Scientist: The target is a LAGLIDADG domain-containing homing endonuclease protein from a marine sediment metagenome, possibly just one domain: MYEGITEIEWAQLATWLNSDGSISIQKSRPKRLGLTPIYRSRVAVSNTNRNVMDWLQTRFGGAVYLALRRPGHKPVLVWRCAAAERLALLKQALPYLIVKQDRASLAIRYEEAMTWNGKSEKGRRPSAIMPMVEQERREALYQQSLQLNRKGSVDGSY

The starting design is an 87-residue minibinder: ESPEEKLLDIIEDIFDLAEEMEEFFKEMKATMRFIEKLFEEGETEEAERLSKDFAGYYRMEFKEYMEELRALVEAMVEVIKEIEEEQ

Predicted complex (target, then binder):
Amino acid sequence: MYEGITEIEWAQLATWLNSDGSISIQKSRPKRLGLTPIYRSRVAVSNTNRNVMDWLQTRFGGAVYLALRRPGHKPVLVWRCAAAERLALLKQALPYLIVKQDRASLAIRYEEAMTWNGKSEKGRRPSAIMPMVEQERREALYQQSLQLNRKGSVDGSY
Amino acid sequence: ESPEEKLLDIIEDIFDLAEEMEEFFKEMKATMRFIEKLFEEGETEEAERLSKDFAGYYRMEFKEYMEELRALVEAMVEVIKEIEEEQ
Repeated sequence: MYEGITEIEWAQLATWLNSDGSISIQKSRPKRLGLTPIYRSRVAVSNTNRNVMDWLQTRFGGAVYLALRRPGHKPVLVWRCAAAERLALLKQALPYLIVKQDRASLAIRYEEAMTWNGKSEKGRRPSAIMPMVEQERREALYQQSLQLNRKGSVDGSY
Repeated sequence: ESPEEKLLDIIEDIFDLAEEMEEFFKEMKATMRFIEKLFEEGETEEAERLSKDFAGYYRMEFKEYMEELRALVEAMVEVIKEIEEEQ
């Protein structure tokens, strides 16, 4: 619930998402035979400034964690939006995004990607009873997310 | 797909979730060791702040894993009902 969050704060969040944020659909392939891939959306901001991270967590929920990078690299703080709040956050931030509007819209489509029996919206892993149509839909959204998040590819074949 | 095949697949999903949680706990241990090293090196203020973040982050992750497990258990109950109705 985002009661009390001002329009200015939504614009500030969107600015951080545009610059230092990540909006993506992630795929993991289970190691166990016969399981379908697991898809998750992710909204996160990485920065070394603790004041920004504390503000993000205090105002928008989620959690902050330390990402341990390669040896010799300075660790980075990551704020990650909680799964239960991600759809609402994306919808509220969308009008204020400049660079990553298409990524956010795609993630919204994924999060609104429906329950395929009215009950799957809670689970990231109901692969055992997921219809093939929904699996294919999630894979297509993941592939689009990969294309959108390639670092400014100038091939332009979209 | 038969209800029995669905049940087996759900059991495999639960095992896969457990494997993912194991990796999460390994990352948790590595983060704890990093924070302990900061305390040992005298970076006490930063170590205390990171400890607070660490607790919050792992609480959120654990909650999310528990919701996934809950959903799998609910799916299992539904499939067991299907098997019973075939009797």

How does it sit?

Colleague: Its first helix lies along target loops around P30 and R125, while its second crosses the strands bearing Y65 and R80. Binder carboxylates pair with several target arginines. All structures and binding changes here are computed from modelled interfaces, not measured.

Scientist: What does A55→I do? That second-helix alanine has no lasting target contact.

Colleague: Predicted affinity is higher, and this becomes the parent, the design that further substitutions build on. Isoleucine also has no lasting contact, so the interface doesn't explain the gain.

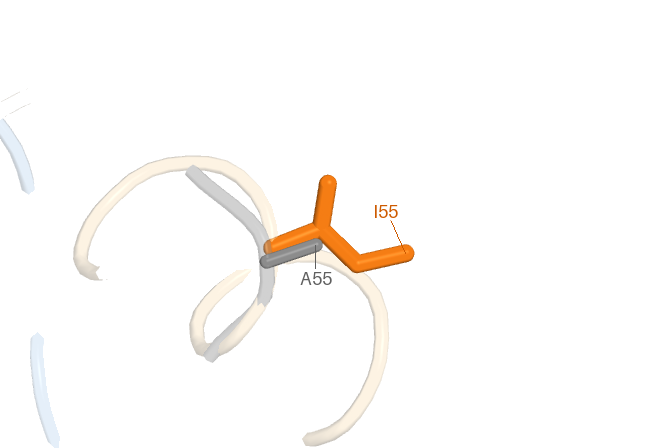
A55→I, with the old side chain gray and the new orange; target residues, blue in other close-ups, are too distant to appear. These views use one predicted model apiece and draw its polar contacts as dashes; only those that persist from model to model count as bonds in the text.

Scientist: And L17→P, in the first helix? The parent's leucine has no steady partner.

Colleague: It is predicted to impair binding severely. Neighboring binder D16 loses target K31 and L35, probably because proline distorts the helix.

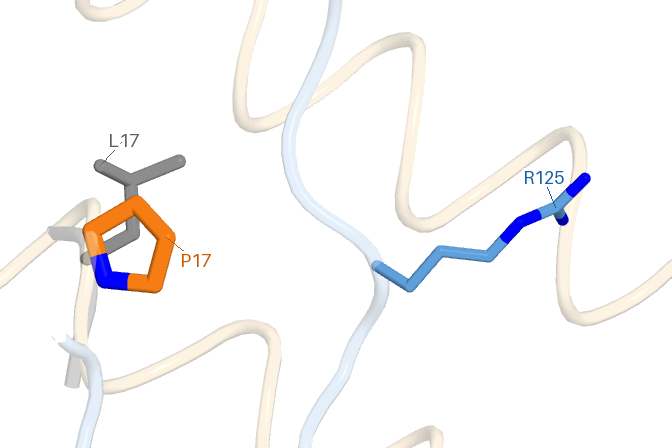
L17→P near target R125.

Scientist: Binder L50 touches target L66, and binder E64 engages target R80 and A83. What about L50→Q + E64→K?

Colleague: That is computed to be very unfavorable, with no reliable pose. Lysine may repel target R80, though the substitutions aren't separated.

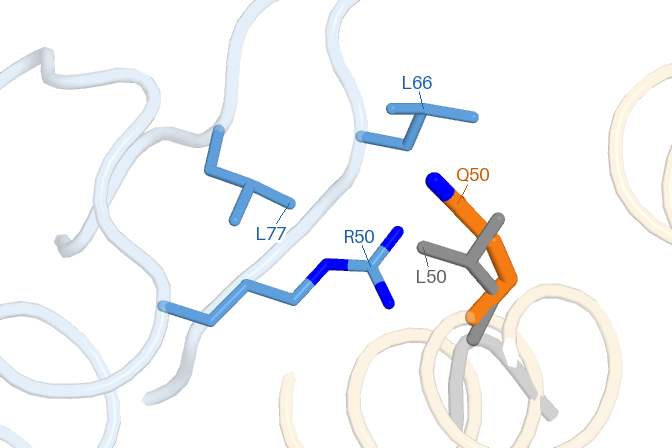
L50→Q overlaid on the parent's pose, beside target R50, L66 and L77.

Scientist: How about D9→M + E74→D? Only the former has a target partner, A128.

Colleague: The pair is expected to help, and both join the parent. Methionine lies against target S127 and A128, while the new aspartate stays uninvolved. Added packing is a plausible cause, but neither substitution is assessed alone.

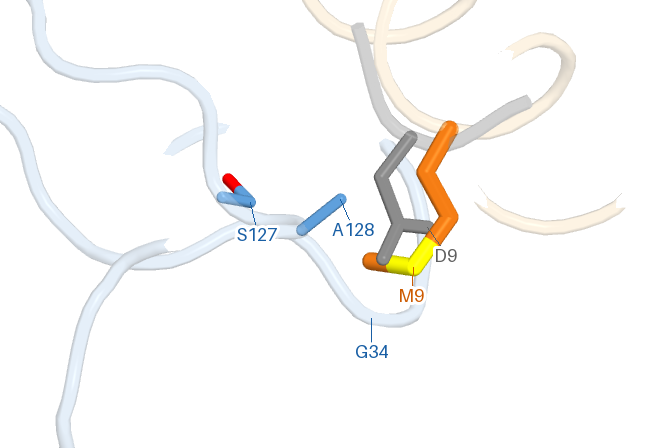
D9→M with target G34, S127 and A128.

Scientist: Binder F15 rests against target R32. What happens with F15→M?

Colleague: Predicted affinity is essentially unchanged, so phenylalanine stays. Methionine keeps the contact, suggesting that it needs no aromatic ring.

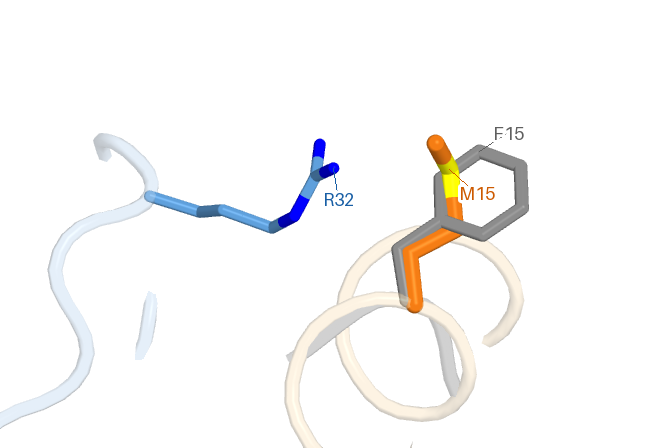
F15→M beside target R32.

Scientist: And F15→M + R49→A? That binder arginine touches target R50, another positive charge.

Colleague: The design is computed to be neutral, and the parent stands. Both contacts persist, and removing the like charge brings no evident benefit.

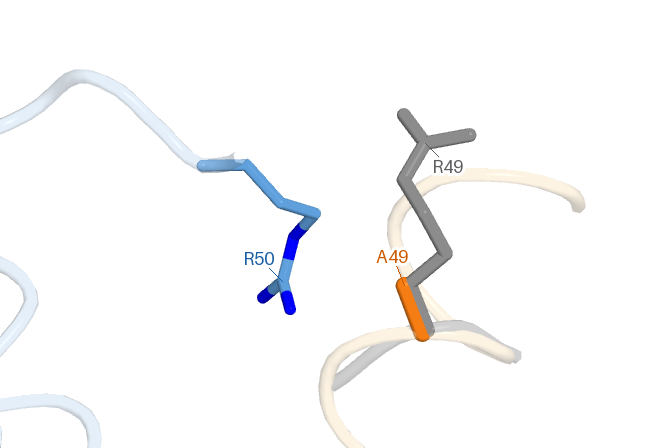
R49→A beside target R50.

Scientist: Take R49→E + E68→R. Besides the arginine next to target R50, this replaces a glutamate that pairs with target R40 and touches R124.

Colleague: Predicted affinity is far lower, and the binder's placement becomes uncertain. I suspect repulsion between the new arginine and the target's, though either reversal could contribute.

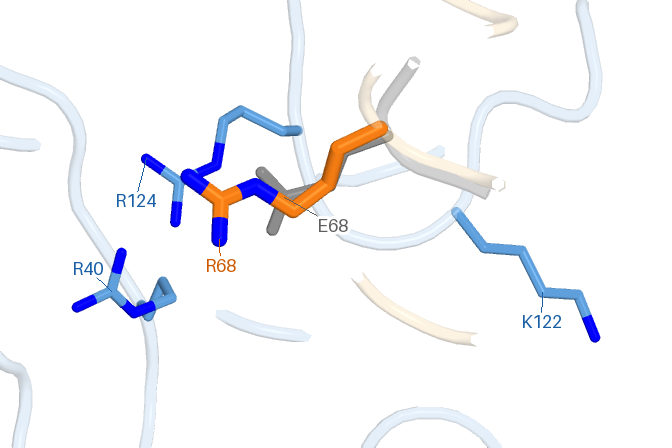
E68→R among target R40, K122 and R124.

Scientist: What about F15→I + E20→N? The phenylalanine meets target R32, and the glutamate forms salt bridges with target R40 and R124.

Colleague: Together they are expected to hurt. Isoleucine keeps its contact, but asparagine only grazes target R124. The lost salt bridges seem the likelier cause.

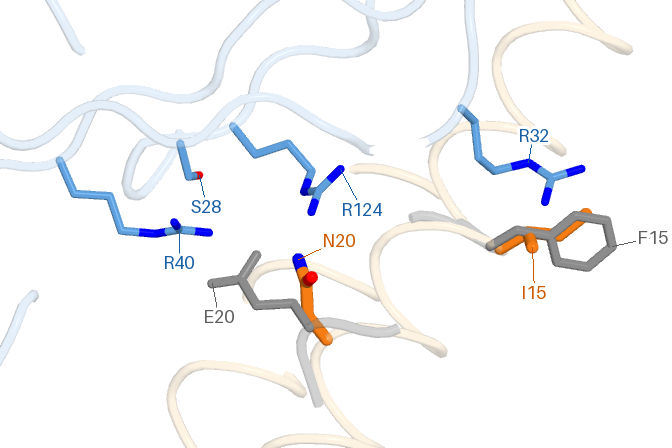
E20→N and F15→I with target S28, R32, R40 and R124.

Scientist: Consider D16→I + E67→I + L72→M. On the target, the aspartate contacts P30, L35 and R124, the glutamate K122, and the leucine R124 and P126.

Colleague: That combination is computed to be unfavorable. Binder I16 adds target I38 but lacks the R124 salt bridge, binder I67 disengages, and methionine merely brushes target I38. A looser hold on the target's R124 loop may be responsible.

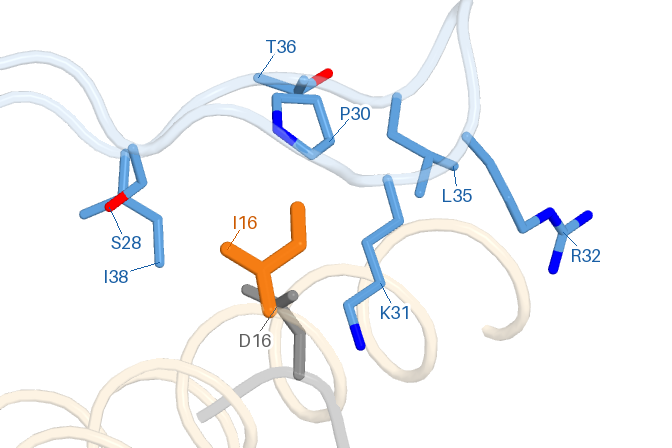
D16→I with target residues including P30, L35 and I38.

Scientist: What if that same aspartate changes alone, as D16→W?

Colleague: Predicted binding holds level, so it isn't kept. Tryptophan retains target P30 and L35 and adds S28, R29, I38 and R125. Broader packing may offset the missing salt bridge.

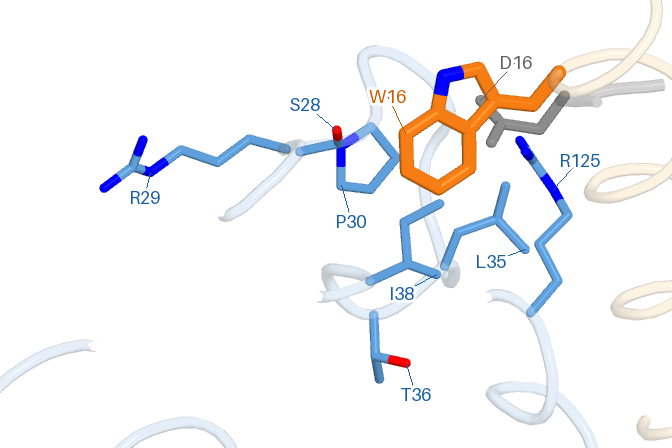
D16→W amid target S28, R29, P30, L35, I38 and R125.

Scientist: And L72→Y, where leucine lies against target R124 and P126?

Colleague: It is expected to make little difference, and leucine remains. Tyrosine keeps both contacts and hydrogen-bonds to target R124, perhaps only replacing a bond to water.

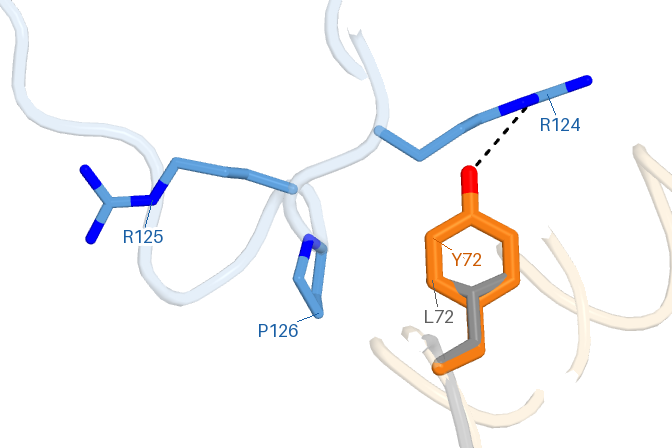
L72→Y beside target R124, R125 and P126.

Scientist: How does D16→L + F34→L fare? The aspartate bridges to target R124 beside P30 and L35, and the phenylalanine covers target L66, L68 and P75.

Colleague: It is predicted to impair binding greatly. Binder L16 touches target P30 and I38, binder L34 scarcely reaches its patch, and binder F15 and E19 lose their packing and salt bridge with target R32. Losses at both sites probably add up.

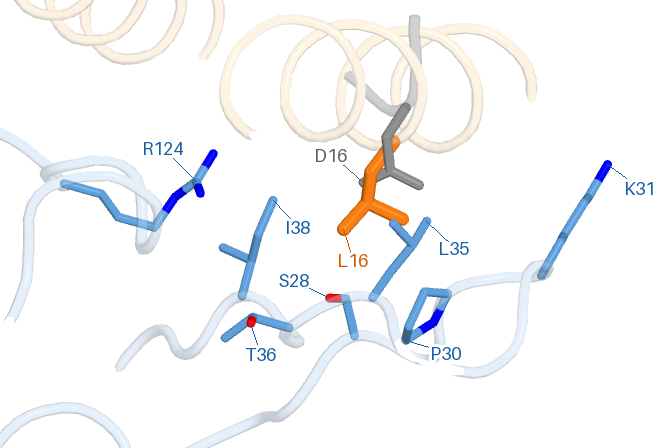
D16→L with target P30, L35, I38 and R124.

Scientist: Binder M60 nestles against target G62, A63, R80 and A82. What does M60→R do?

Colleague: Predicted affinity is much lower, and no dependable pose emerges. A positive charge probably suits neither the small nonpolar surface nor target R80.

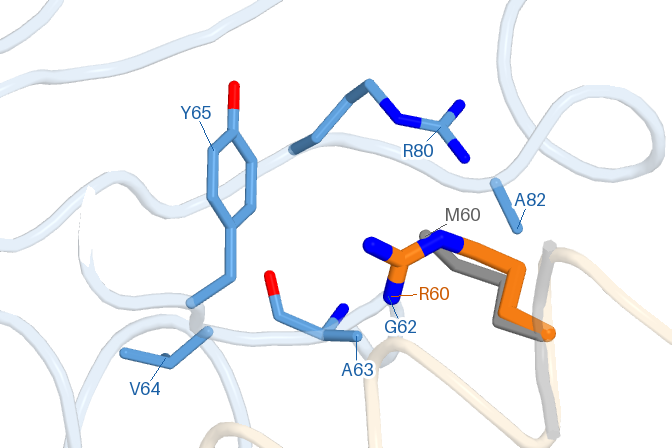
M60→R overlaid on the parent's pose, near target G62, A63, R80 and A82.

Scientist: What about F15→H + L50→Q, at the contacts with target R32 and L66?

Colleague: They are expected to hurt. Histidine keeps its contact and adds a hydrogen bond, but glutamine only skims target R50 and L66. Both designs carrying this glutamine do worse, suggesting a nonpolar preference, though neither isolates it.

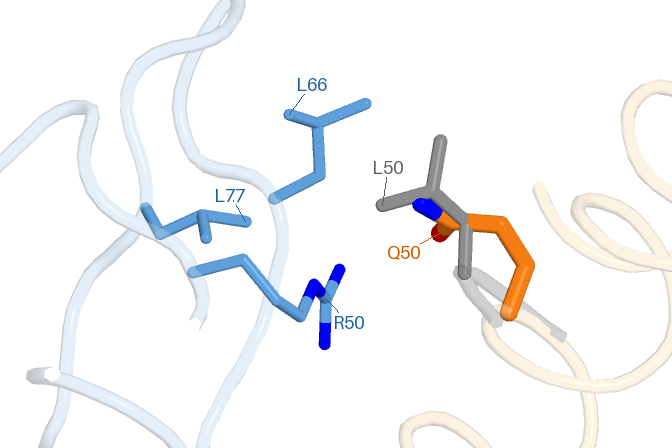
L50→Q beside target R50, L66 and L77.

Scientist: And D13→T + D16→H + E61→T? On the target, the first aspartate contacts R124, P126 and S127, the second P30, L35 and R124, and the glutamate pairs with R80.

Colleague: This is predicted to improve binding, and all three enter the parent. The pose shifts, taking binder K6 and M9 from target A128 toward P131. Binder T13 meets target I38, and binder T61 hydrogen-bonds to target R80. Histidine settles against target S28, R29, P30, L35, P37 and I38, hydrogen-bonding to S28 and the T36 backbone. A compact polar ring may suit this loop, but the credit belongs to the set.

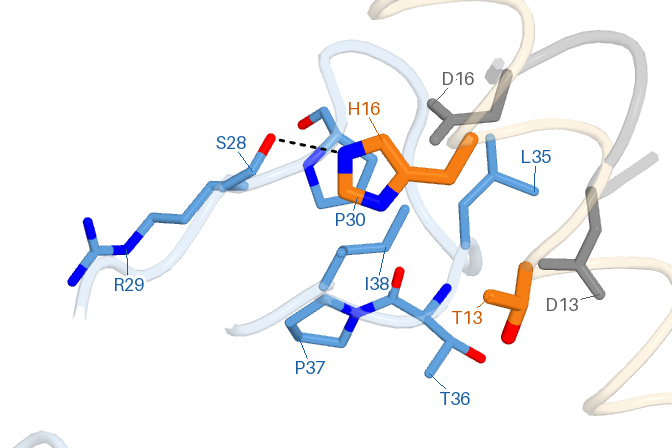
D16→H and D13→T with target S28, P30, L35, T36, P37 and I38.

Scientist: What of K6→A + E64→Q? The lysine now touches target M130 and P131, while the glutamate pairs with target R80 and hydrogen-bonds to the A83 backbone.

Colleague: Predicted affinity is lower. Alanine retains only target P131, and glutamine touches target A83 without either polar bond. As with the earlier E64→K, losing the carboxylate may matter, though lost packing could too.

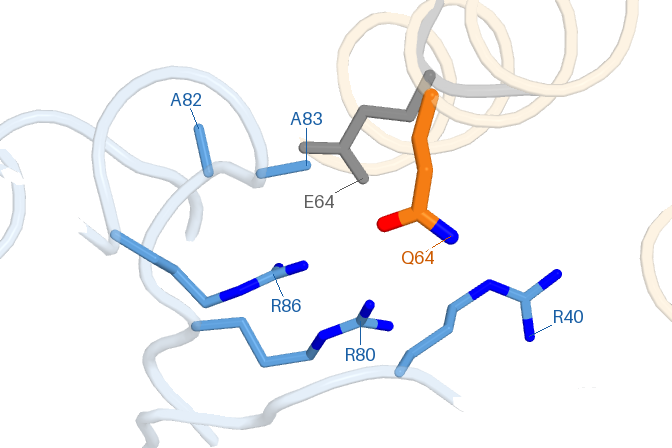
E64→Q near target R40, R80, A82 and A83.

Scientist: And K6→I + D53→N + Y57→M? Besides that lysine, this changes an aspartate paired with target R50, near D54 and V64, and a tyrosine lying on target A63 and Y65.

Colleague: The design is computed to be strongly unfavorable. Isoleucine loses contact, asparagine trades the salt bridge for a hydrogen bond, and methionine keeps the tyrosine's partners. Weaker charge pairing and packing could both contribute.

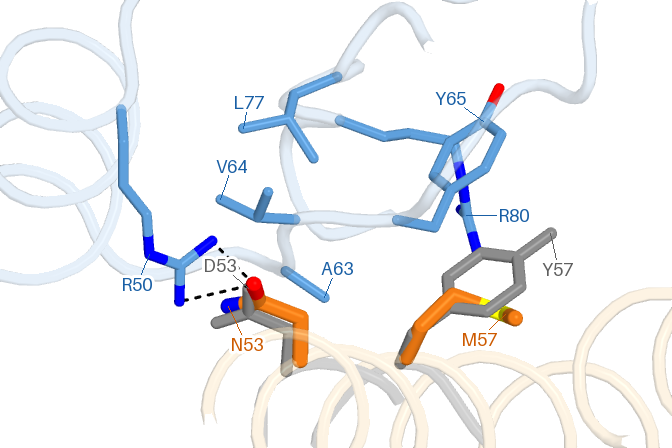
Y57→M and D53→N with target R50, A63, V64 and Y65.

Scientist: Which design comes out best?

Colleague: The one carrying A55→I + D9→M + E74→D + D13→T + D16→H + E61→T, with far higher predicted affinity than the start and a confidently modelled interface: ESPEEKLLMIIETIFHLAEEMEEFFKEMKATMRFIEKLFEEGETEEAERLSKDFIGYYRMTFKEYMEELRALVDAMVEVIKEIEEEQ

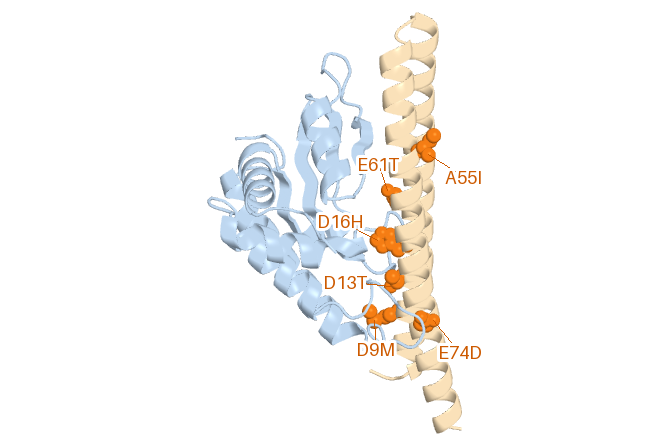
The final complex, with the target pale blue, the binder pale orange and the changed side chains as orange spheres.

Scientist: So what does this target want?

Colleague: The predictions favor carboxylates facing its arginines: binder E20 and E68 at target R40, E64 at target R80, D53 at target R50, and E19 at target R32. They also favor nonpolar packing across its strands, with binder F34 and L50 around target L66, and binder Y57 and M60 around target A63. At the target's S28 to I38 stretch, the favored arrangement is binder H16, which both packs and hydrogen-bonds, beside a small T13, while binder K6 and M9 reach target P131.

Binder positions 15, 49 and 72 tolerate some variation. The clearest things to avoid are proline at binder position 17 and arginine at 60. Removing the carboxylates at 20, 53, 64 or 68, shrinking F34 or making L50 polar also looks unfavorable, though that evidence comes from combined substitutions.